# Tuning a minibinder for a DUF433 protein

The target is a DUF433 domain-containing protein from Chloroflexota.

Target sequence: MTTPTAAFNVTAAHITKTPDVRGGKPCIAGRGIKVQNVYVWHEHLGMSADEIASAYSLSLVQVHAALTYAFEHLDEIRTDILEGERIAEAIQKQNPSRIQEKLNHIQKDGD

Starting binder: SIARTRGYIGIADSQLAFLTKILAQIAQMLAATSSKKKRKRLKALQKEAKGSYQSSKDYRKYFLDELESNIHLAEIRGNN

Folding the sequences together gives this model.
């Protein structure tokens, strides 16, 4: 085969990482919708591409670009989903009452 | 879910309010004490409280972003 086949990056026009948008996570271009959200809705919640497109006024091209990006970058997307789970755990474990208790002890000590 | 995400935002708001009061209290005590030992302990606690404040602020931002991304889903699936 001596004739090269042209290859296209099918997600390049539809998926962006912008530092000030959703923490720089991959998003559908022009929208604050993360690729990982589309992945979770489709793969974990069982929403069809049509349901997602209708729910968020997206084209089927936008939804499928997000899913294509996610499957091409599964390690990145899974890491980002795990990060969200860790944040939810961390906020539940944070205990400002212990800081207040330490402050109360300093107040009690005559020093 | 939307309800769970709103719950996390509420937790972060409560933490921020609580930590704001703690930080004001530490600042008052630092202004009132001449003890080097007490001042050192208060400054260490202030650093801890400021770190916790920043964490709660970052986590709140994360969940606000999640709420925006998911709010429309609840409306489509027949519940708020």
């Amino acid at each position: 085969m001596t004739t090269p086949t042209a290859a296209f990056n099918v997600t390049a026009a539809h998926i962006t990482k912008t530092p000030d948008v959703r923490g720089g996570k991959p998003c559908i271009a022009g929208r604050g919708i993360k690729v990982q959200n589309v992945y979770v809705w489709h793969e974990h919640l069982g929403m069809s591409a049509d349901e997602i497109a209708s729910a968020y006024s997206l084209s089927l091209v936008q939804v499928h670009a997000a899913l294509t990006y996610a499957f091409e970058h599964l390690d990145e997307i899974r890491t980002d989903i795990l990060e969200g789970e860790r944040i939810a755990e961390a906020i539940q474990k944070q205990n400002p009452s212990r800081i207040q208790e330490k402050l109360n002890h300093i107040q009690k000590d005559g020093d | 879910s939307i309800a769970r995400t709103r719950g996390y935002i509420g937790i972060a708001d409560s933490q921020l309010a609580f930590l704001t009061k703690i930080l004001a209290q530490i600042a008052q005590m630092l202004a009132a004490t001449s003890s080097k030992k007490k001042r050192k302990r208060l400054k260490a606690l202030q650093k801890e409280a400021k770190g916790s404040y920043q964490s709660s602020k970052d986590y709140r931002k994360y969940f606000l972003d999640e709420l925006e991304s998911n709010i429309h889903l609840a409306e489509i699936r027949g519940n708020n």

Every structure and every change in binding described here comes from prediction, not measurement.

## Along the target's helices

Round 1. A49, in the binder's second helix, packs against the target's I99. What is A49->P likely to do to binding?

Result: Likely diminish it. P49 still meets I99, but binder L45 loses that contact, and binder Q15 and L19 leave the target's P96. Proline lacks a backbone NH and probably distorts the helix.

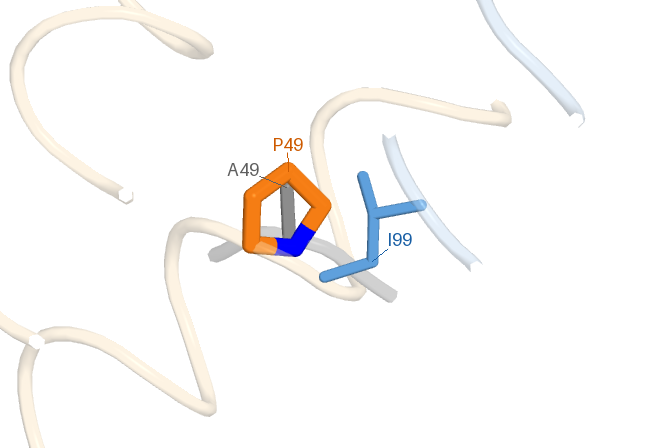
A49->P beside target I99, with the old side chain gray, the new one orange and target residues blue. Each close-up shows one of several predicted models, with close polar atoms joined by dashes; the discussion ignores those that don't recur across predictions.

Round 2. Binder F63 rests on the target's I87, A88 and I91. True or false: F63->M changes predicted binding very little.

Result: False; predicted binding deteriorates sharply, and no reliable complex emerges. Methionine is also hydrophobic, but its flexible chain may be a poor substitute for a broad, rigid ring.

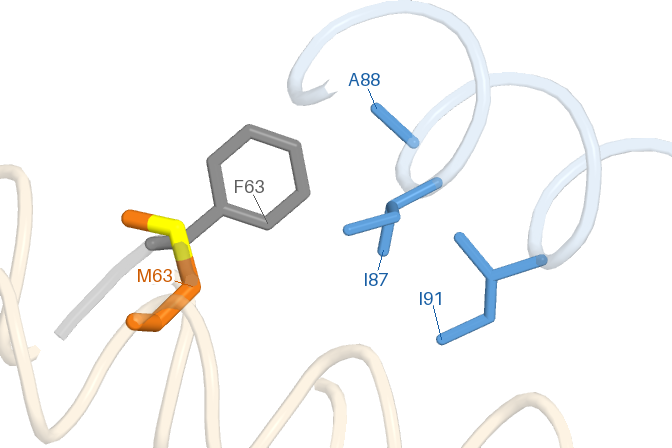
F63->M with target I87, A88 and I91.

Round 3. Binder I22 touches target P96, I99 and Q100, and L42 touches I106. Binder L73 packs on target M47 and makes a backbone hydrogen bond to Y56. Is the interaction likely to be reinforced by I22->L/L42->F/L73->F?

Result: No, likely left as is, so the working design stays. L22 loses target P96, F42 adds L103, and F73 packs on Y56. These hydrophobic swaps may be tolerated individually or may offset one another.

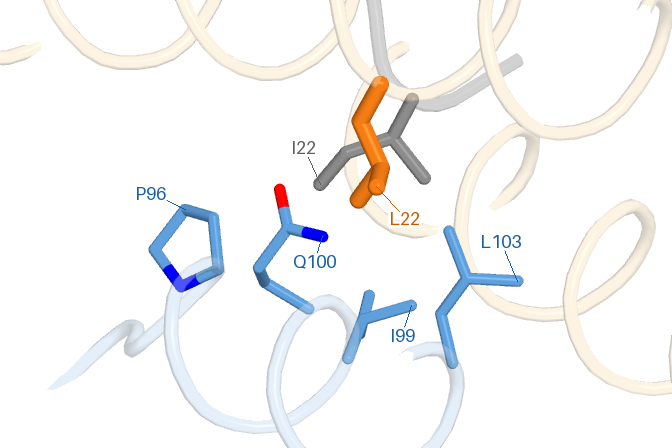
I22->L among target P96, I99, Q100 and L103.

## Around the target's R22, K34 and Y56

Round 4. Binder Y62 packs on target G84 and I87, L73 on M47, and I76 on A55. Is the Y62->E/L73->Y/I76->S variant predicted to retain less affinity than the working design?

Result: Yes, far less. E62 forms salt bridges with target R22 and K34, Y73 packs on A55 and Y56, and S76 only grazes A55 and S57. The new charge pairs may not repay the hydrophobic packing given up.

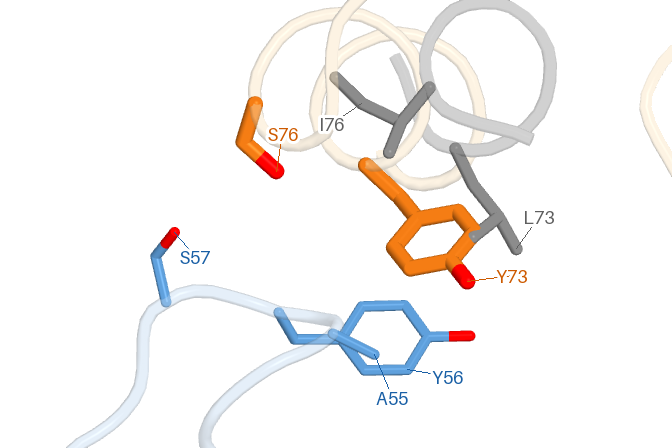
L73->Y and I76->S near target A55, Y56 and S57, with the old binder overlaid on the new pose.

Round 5. Binder I11 touches target I91, I22 lies against P96, I99 and Q100, and E66 pairs with K34. What is I11->M/I22->L/E66->N likely to do to binding?

Result: Likely diminish it greatly; the binder finds no dependable placement. L22 appeared in round 3 without a net cost, which points tentatively to the change at 11 or the removal of the charge at 66.

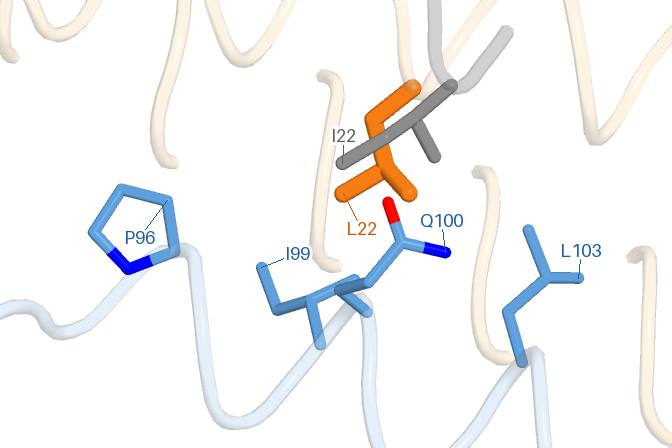
I22->L beside target P96, I99, Q100 and L103.

Round 6. Binder Y62 covers target G84 and I87, H72 packs on A55 and Y56 and hydrogen-bonds to the A55 backbone, and L73 meets M47. True or false: Y62->R/H72->F/L73->I leaves predicted binding almost unchanged.

Result: False; it falls steeply, with no trustworthy model of the complex. Arginine at 62 could be repelled by the target's R22 and K34, though the three mutations cannot be separated.

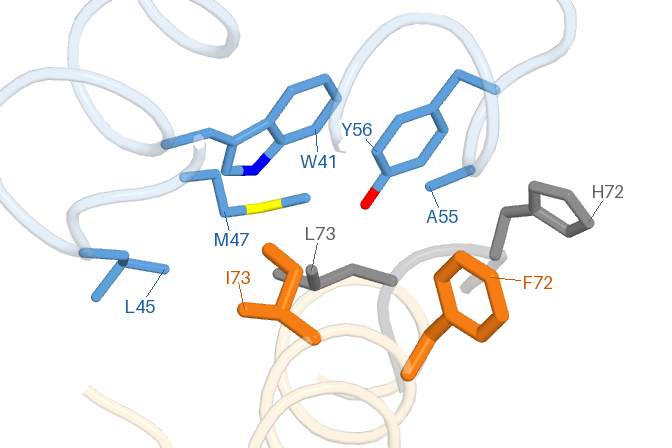
H72->F and L73->I near target W41, L45, M47, A55 and Y56.

## The target's surface from G84 to Q100

Round 7. Y8, in the binder's first helix, lies on target A88 and Q92. Is the interaction likely to be reinforced by Y8->N?

Result: No, likely undermined. N8 hydrogen-bonds to target Q92 and touches I91, but leaves A88. A small polar group apparently cannot replace the ring's coverage.

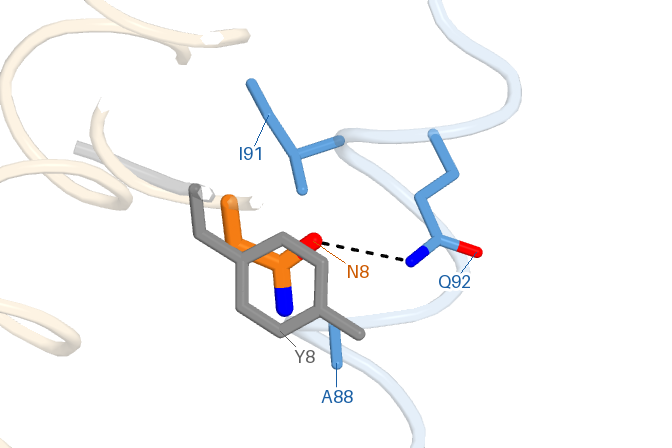
Y8->N with target A88, I91 and Q92.

Round 8. Binder A49 touches target I99, Y62 touches G84 and I87, and E68 forms a salt bridge with R22. Is A49->R/Y62->F/E68->T expected to leave less affinity than the working design has?

Result: Yes, much less, and the binding arrangement becomes uncertain. Crowding at 49, the missing hydroxyl at 62 and the missing charge at 68 are all possible causes.

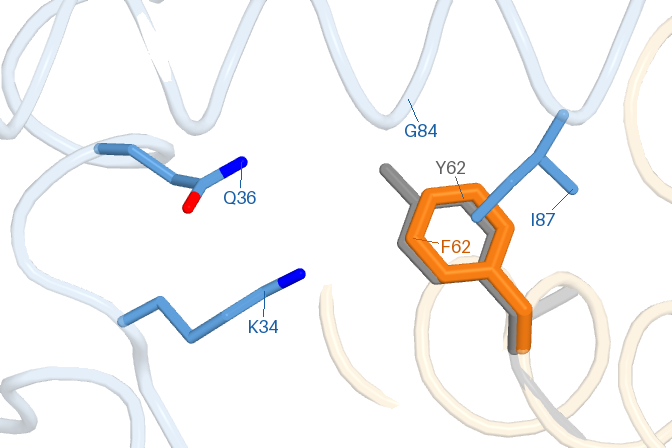
Y62->F near target K34, Q36, G84 and I87, with the variant overlaid on the earlier pose.

Round 9. Binder F18 packs on target P96, S97 and Q100, S56 hydrogen-bonds to Q94, and L64 has no lasting target contact. What is F18->E/S56->T/L64->A likely to do to binding?

Result: Likely enhance it, and this becomes the working design. E18 keeps target P96 and hydrogen-bonds to the backbone and side chain of S97. T56 keeps the bond to Q94, while A64 stays out of contact. A carboxylate suits the exposed NH groups at the start of a helix, which may explain the gain, but no mutation is isolated here.

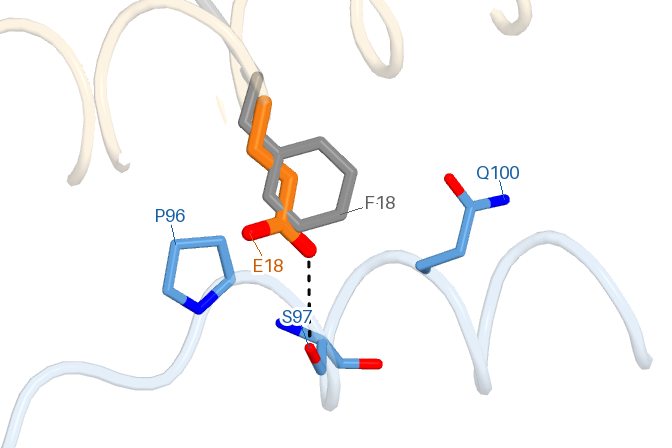
F18->E beside target P96, S97 and Q100.

## The target's S97, K34 and N37

Round 10. Binder E18 bonds to target S97, and Y62 packs on G84 and I87. Binder S69 hydrogen-bonds to target N37 and, through its backbone, to Y56. True or false: E18->L/Y62->N/S69->R has little effect on predicted binding.

Result: False; it drops heavily, and no convincing complex forms. Leucine's side chain cannot hydrogen-bond, asparagine offers little packing, and arginine brings positive charge near the target's R22 and K34. Any of these might contribute.

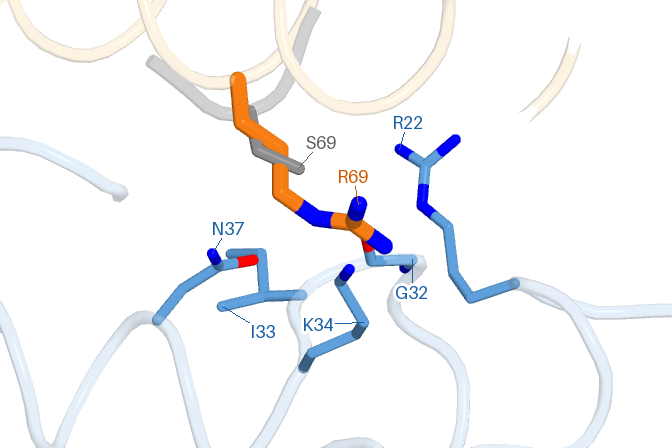
S69->R near target R22, G32, I33, K34 and N37, with the variant overlaid on the earlier pose.

Round 11. Binder S69 still has its bonds to target N37 and Y56. Is the interaction likely to be reinforced by S69->E alone?

Result: Yes, likely reinforced, and E69 joins the working design. It keeps a bond to target N37, packs on R22 and K34, and forms a salt bridge with K34. Binder D65 loses its pairing with R22, yet the balance is favorable, probably because glutamate has the reach and charge for this basic site.

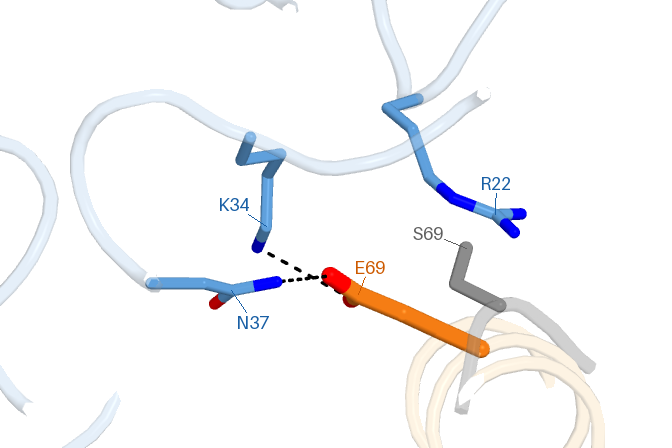
S69->E with target R22, K34 and N37, the old binder overlaid on the new pose.

## From the target's Q92 to Y56

Round 12. Binder Y8 packs on target A88 and Q92. Is the Y8->V variant predicted to retain less affinity than the working design?

Result: Yes, far less. V8 scarcely reaches target A88 and I91, and binder Q15 loses its hydrogen bond to Q94. Taken with round 7, this suggests that position 8 needs a large side chain, and that being hydrophobic is not enough.

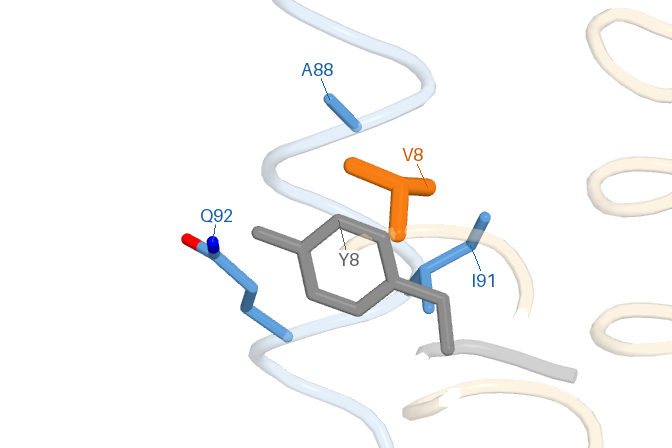
Y8->V with target A88, I91 and Q92.

Round 13. Binder R41 packs on target I106 and pairs with D109. Binder L73 now touches target W41 and Y56, and R77 packs on and hydrogen-bonds to Y56. What is R41->V/L73->W/R77->A likely to do to binding?

Result: Likely diminish it. V41 keeps target I106 without the salt bridge, W73 shifts to V21, R31 and G32, and A77 loses contact. New polar links to target R22 appear, but seemingly do not compensate.

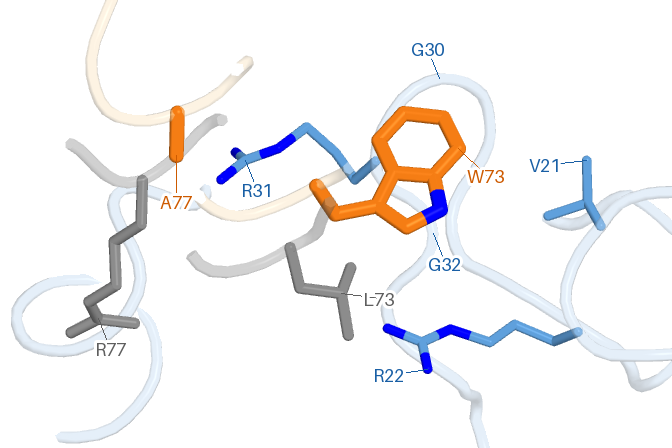
L73->W and R77->A near target V21, R22, G30, R31 and G32, with the old binder overlaid on the new pose.

Round 14. Binder A12 just brushes target I91, M29 packs on L103 and Q107, and I76 on Y56. True or false: A12->I/M29->N/I76->L changes predicted binding very little.

Result: True, and the mutations are not kept. I12 packs on target I91, N29 retains only Q107, and L76 moves to I33. Packing gained in one place may balance packing lost in another.

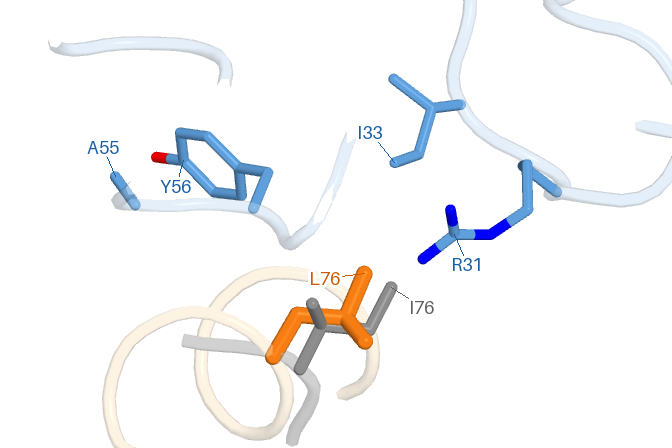
I76->L among target R31, I33, A55 and Y56.

## The target's I91 patch and its neighbors

Round 15. Binder E18 touches target P96 and bonds to S97, E48 touches I99 and pairs with K102, and F63 covers I87, A88 and I91. Is the interaction likely to be reinforced by E18->M/E48->D/F63->L?

Result: No, likely undermined severely. M18 keeps only target P96, the shorter D48 keeps only I99, and L63 makes no lasting contact. Losing polar links and the ring together probably accounts for the drop.

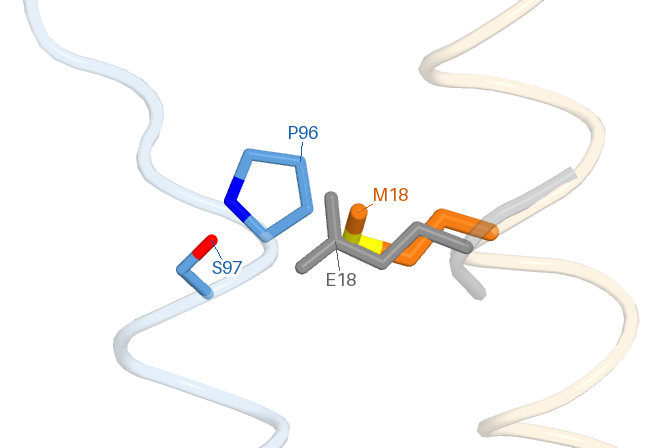
E18->M beside target P96 and S97.

Round 16. Binder F63 still sits on target I87, A88 and I91, in a design that has changed since round 2. Is F63->M now predicted to leave less affinity than the working design has?

Result: Yes, much less. M63 fails to stay on the target, and binder Y8 loses A88 and Q92. The phenylalanine may also help hold the binder's first helix in place.

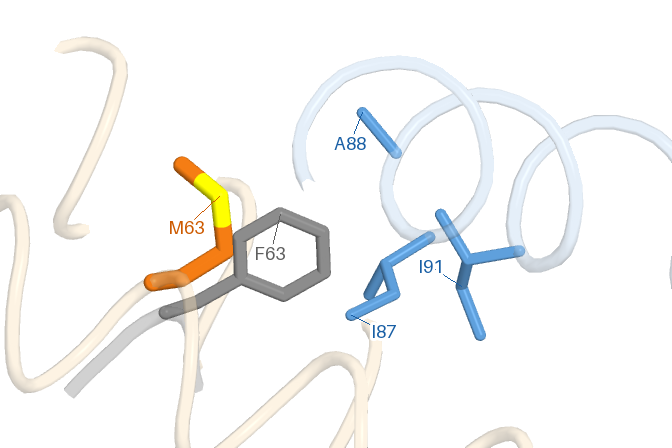
F63->M against target I87, A88 and I91.

Round 17. Binder E18 bonds to target S97, L42 packs on I106, and E68 pairs with R22. What is E18->D/L42->N/E68->Y likely to do to binding?

Result: Likely diminish it drastically, leaving no credible docked structure. The set shortens one acid, removes another and puts a polar group against target I106, so the cause remains open.

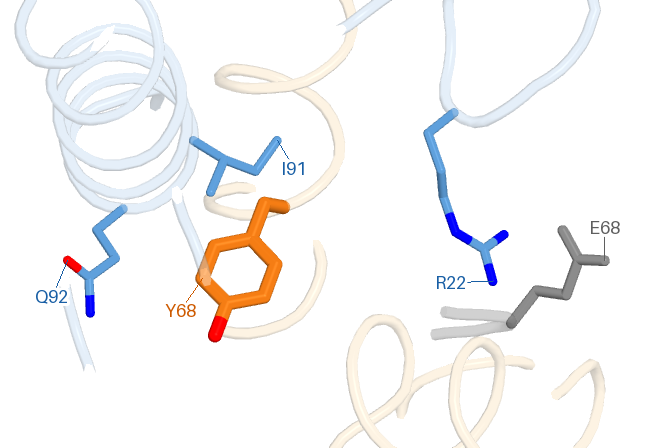
E68->Y with target R22, I91 and Q92, the variant overlaid on the earlier pose.

Round 18. Binder S55 skims target Q94, Y59 packs on I87, A90, I91 and Q94, and H72 lightly touches R22 and R31. True or false: S55->T/Y59->Q/H72->L makes little difference to predicted binding.

Result: False; predicted binding improves, and all three enter the working design. Q59 still packs on target I87 and I91 and adds a hydrogen bond to Q94, while T55 and L72 make only glancing contact. Binder E69 also gains a bond to the target's K34 backbone. Glutamine plausibly suits this border between nonpolar and polar surface, though the credit may be shared.

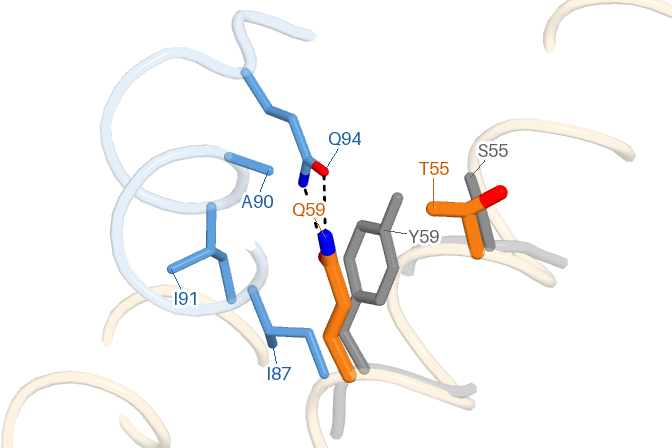
Y59->Q and S55->T near target I87, A90, I91 and Q94.

Round 19. Binder K37 grazes target D111, F63 covers I87, A88 and I91, and L73 packs on I33, W41 and Y56. Is the interaction likely to be reinforced by K37->Q/F63->M/L73->E?

Result: No, likely undermined badly. Q37 has no lasting contact, and E73 bonds to target N37 and keeps W41 but loses I33 and Y56. M63 touches the same residues as phenylalanine did, so lost contacts at 63 do not explain this result. Methionine may fit less well, and a charge at 73 may be costly.

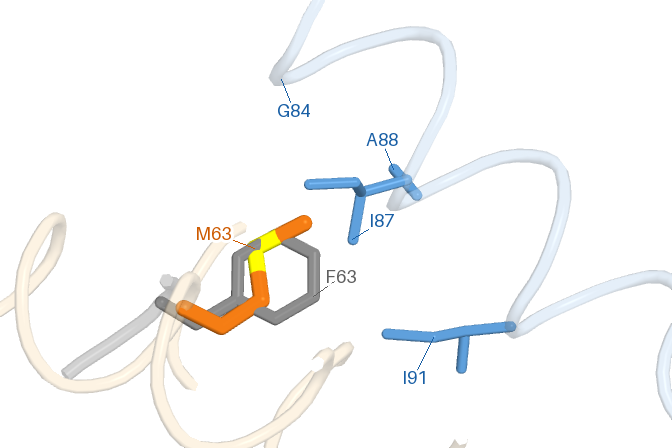
F63->M with target G84, I87, A88 and I91.

## What this target wants

The best design is the one from round 18, carrying F18->E/S55->T/S56->T/Y59->Q/L64->A/S69->E/H72->L. It is predicted to bind far better than the start, with a confidently modelled interface.

Final binder: SIARTRGYIGIADSQLAELTKILAQIAQMLAATSSKKKRKRLKALQKEAKGSYQTTKDQRKYFADELEENILLAEIRGNN

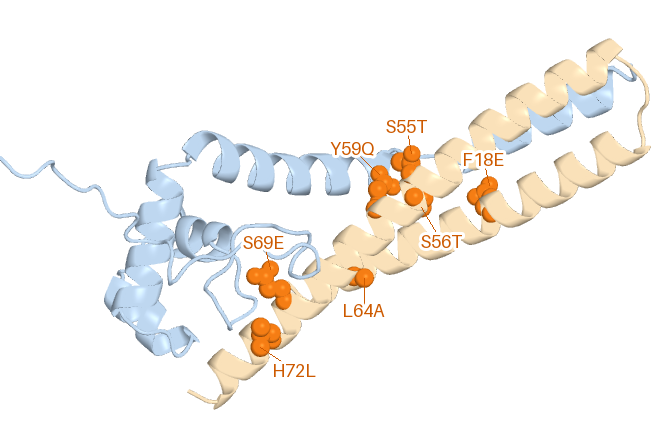
The whole final complex, with the target pale blue, the binder pale orange and side chains that differ from the start as orange spheres.

The predictions favor aromatic binder residues over the target's I87, A88, I91 and Q92. The evidence is clearest for F63 and Y8, where every single substitution tried is predicted to weaken binding. Y62 also looks worth keeping, although it is only changed alongside other residues. Farther along, binder I22, I26, L42, L45 and A49 provide hydrophobic packing against the target's stretch from P96 to I106.

Around this packing, the predictions favor matched polar groups. Glutamate at binder position 69, facing target R22, K34 and N37, is the only gain traced to a single mutation. Binder E66 and E68 supply further negative charge there. E18 at target S97, and T56 and Q59 at Q94, have support only from combined mutations. Near target W41 and Y56, the best model keeps binder L73 and R77.

The predictions argue against proline at binder position 49, small side chains at 8 and methionine at 63. More tentatively, they discourage positive charge near the target's R22 and K34, and trading hydrophobic packing for salt bridges.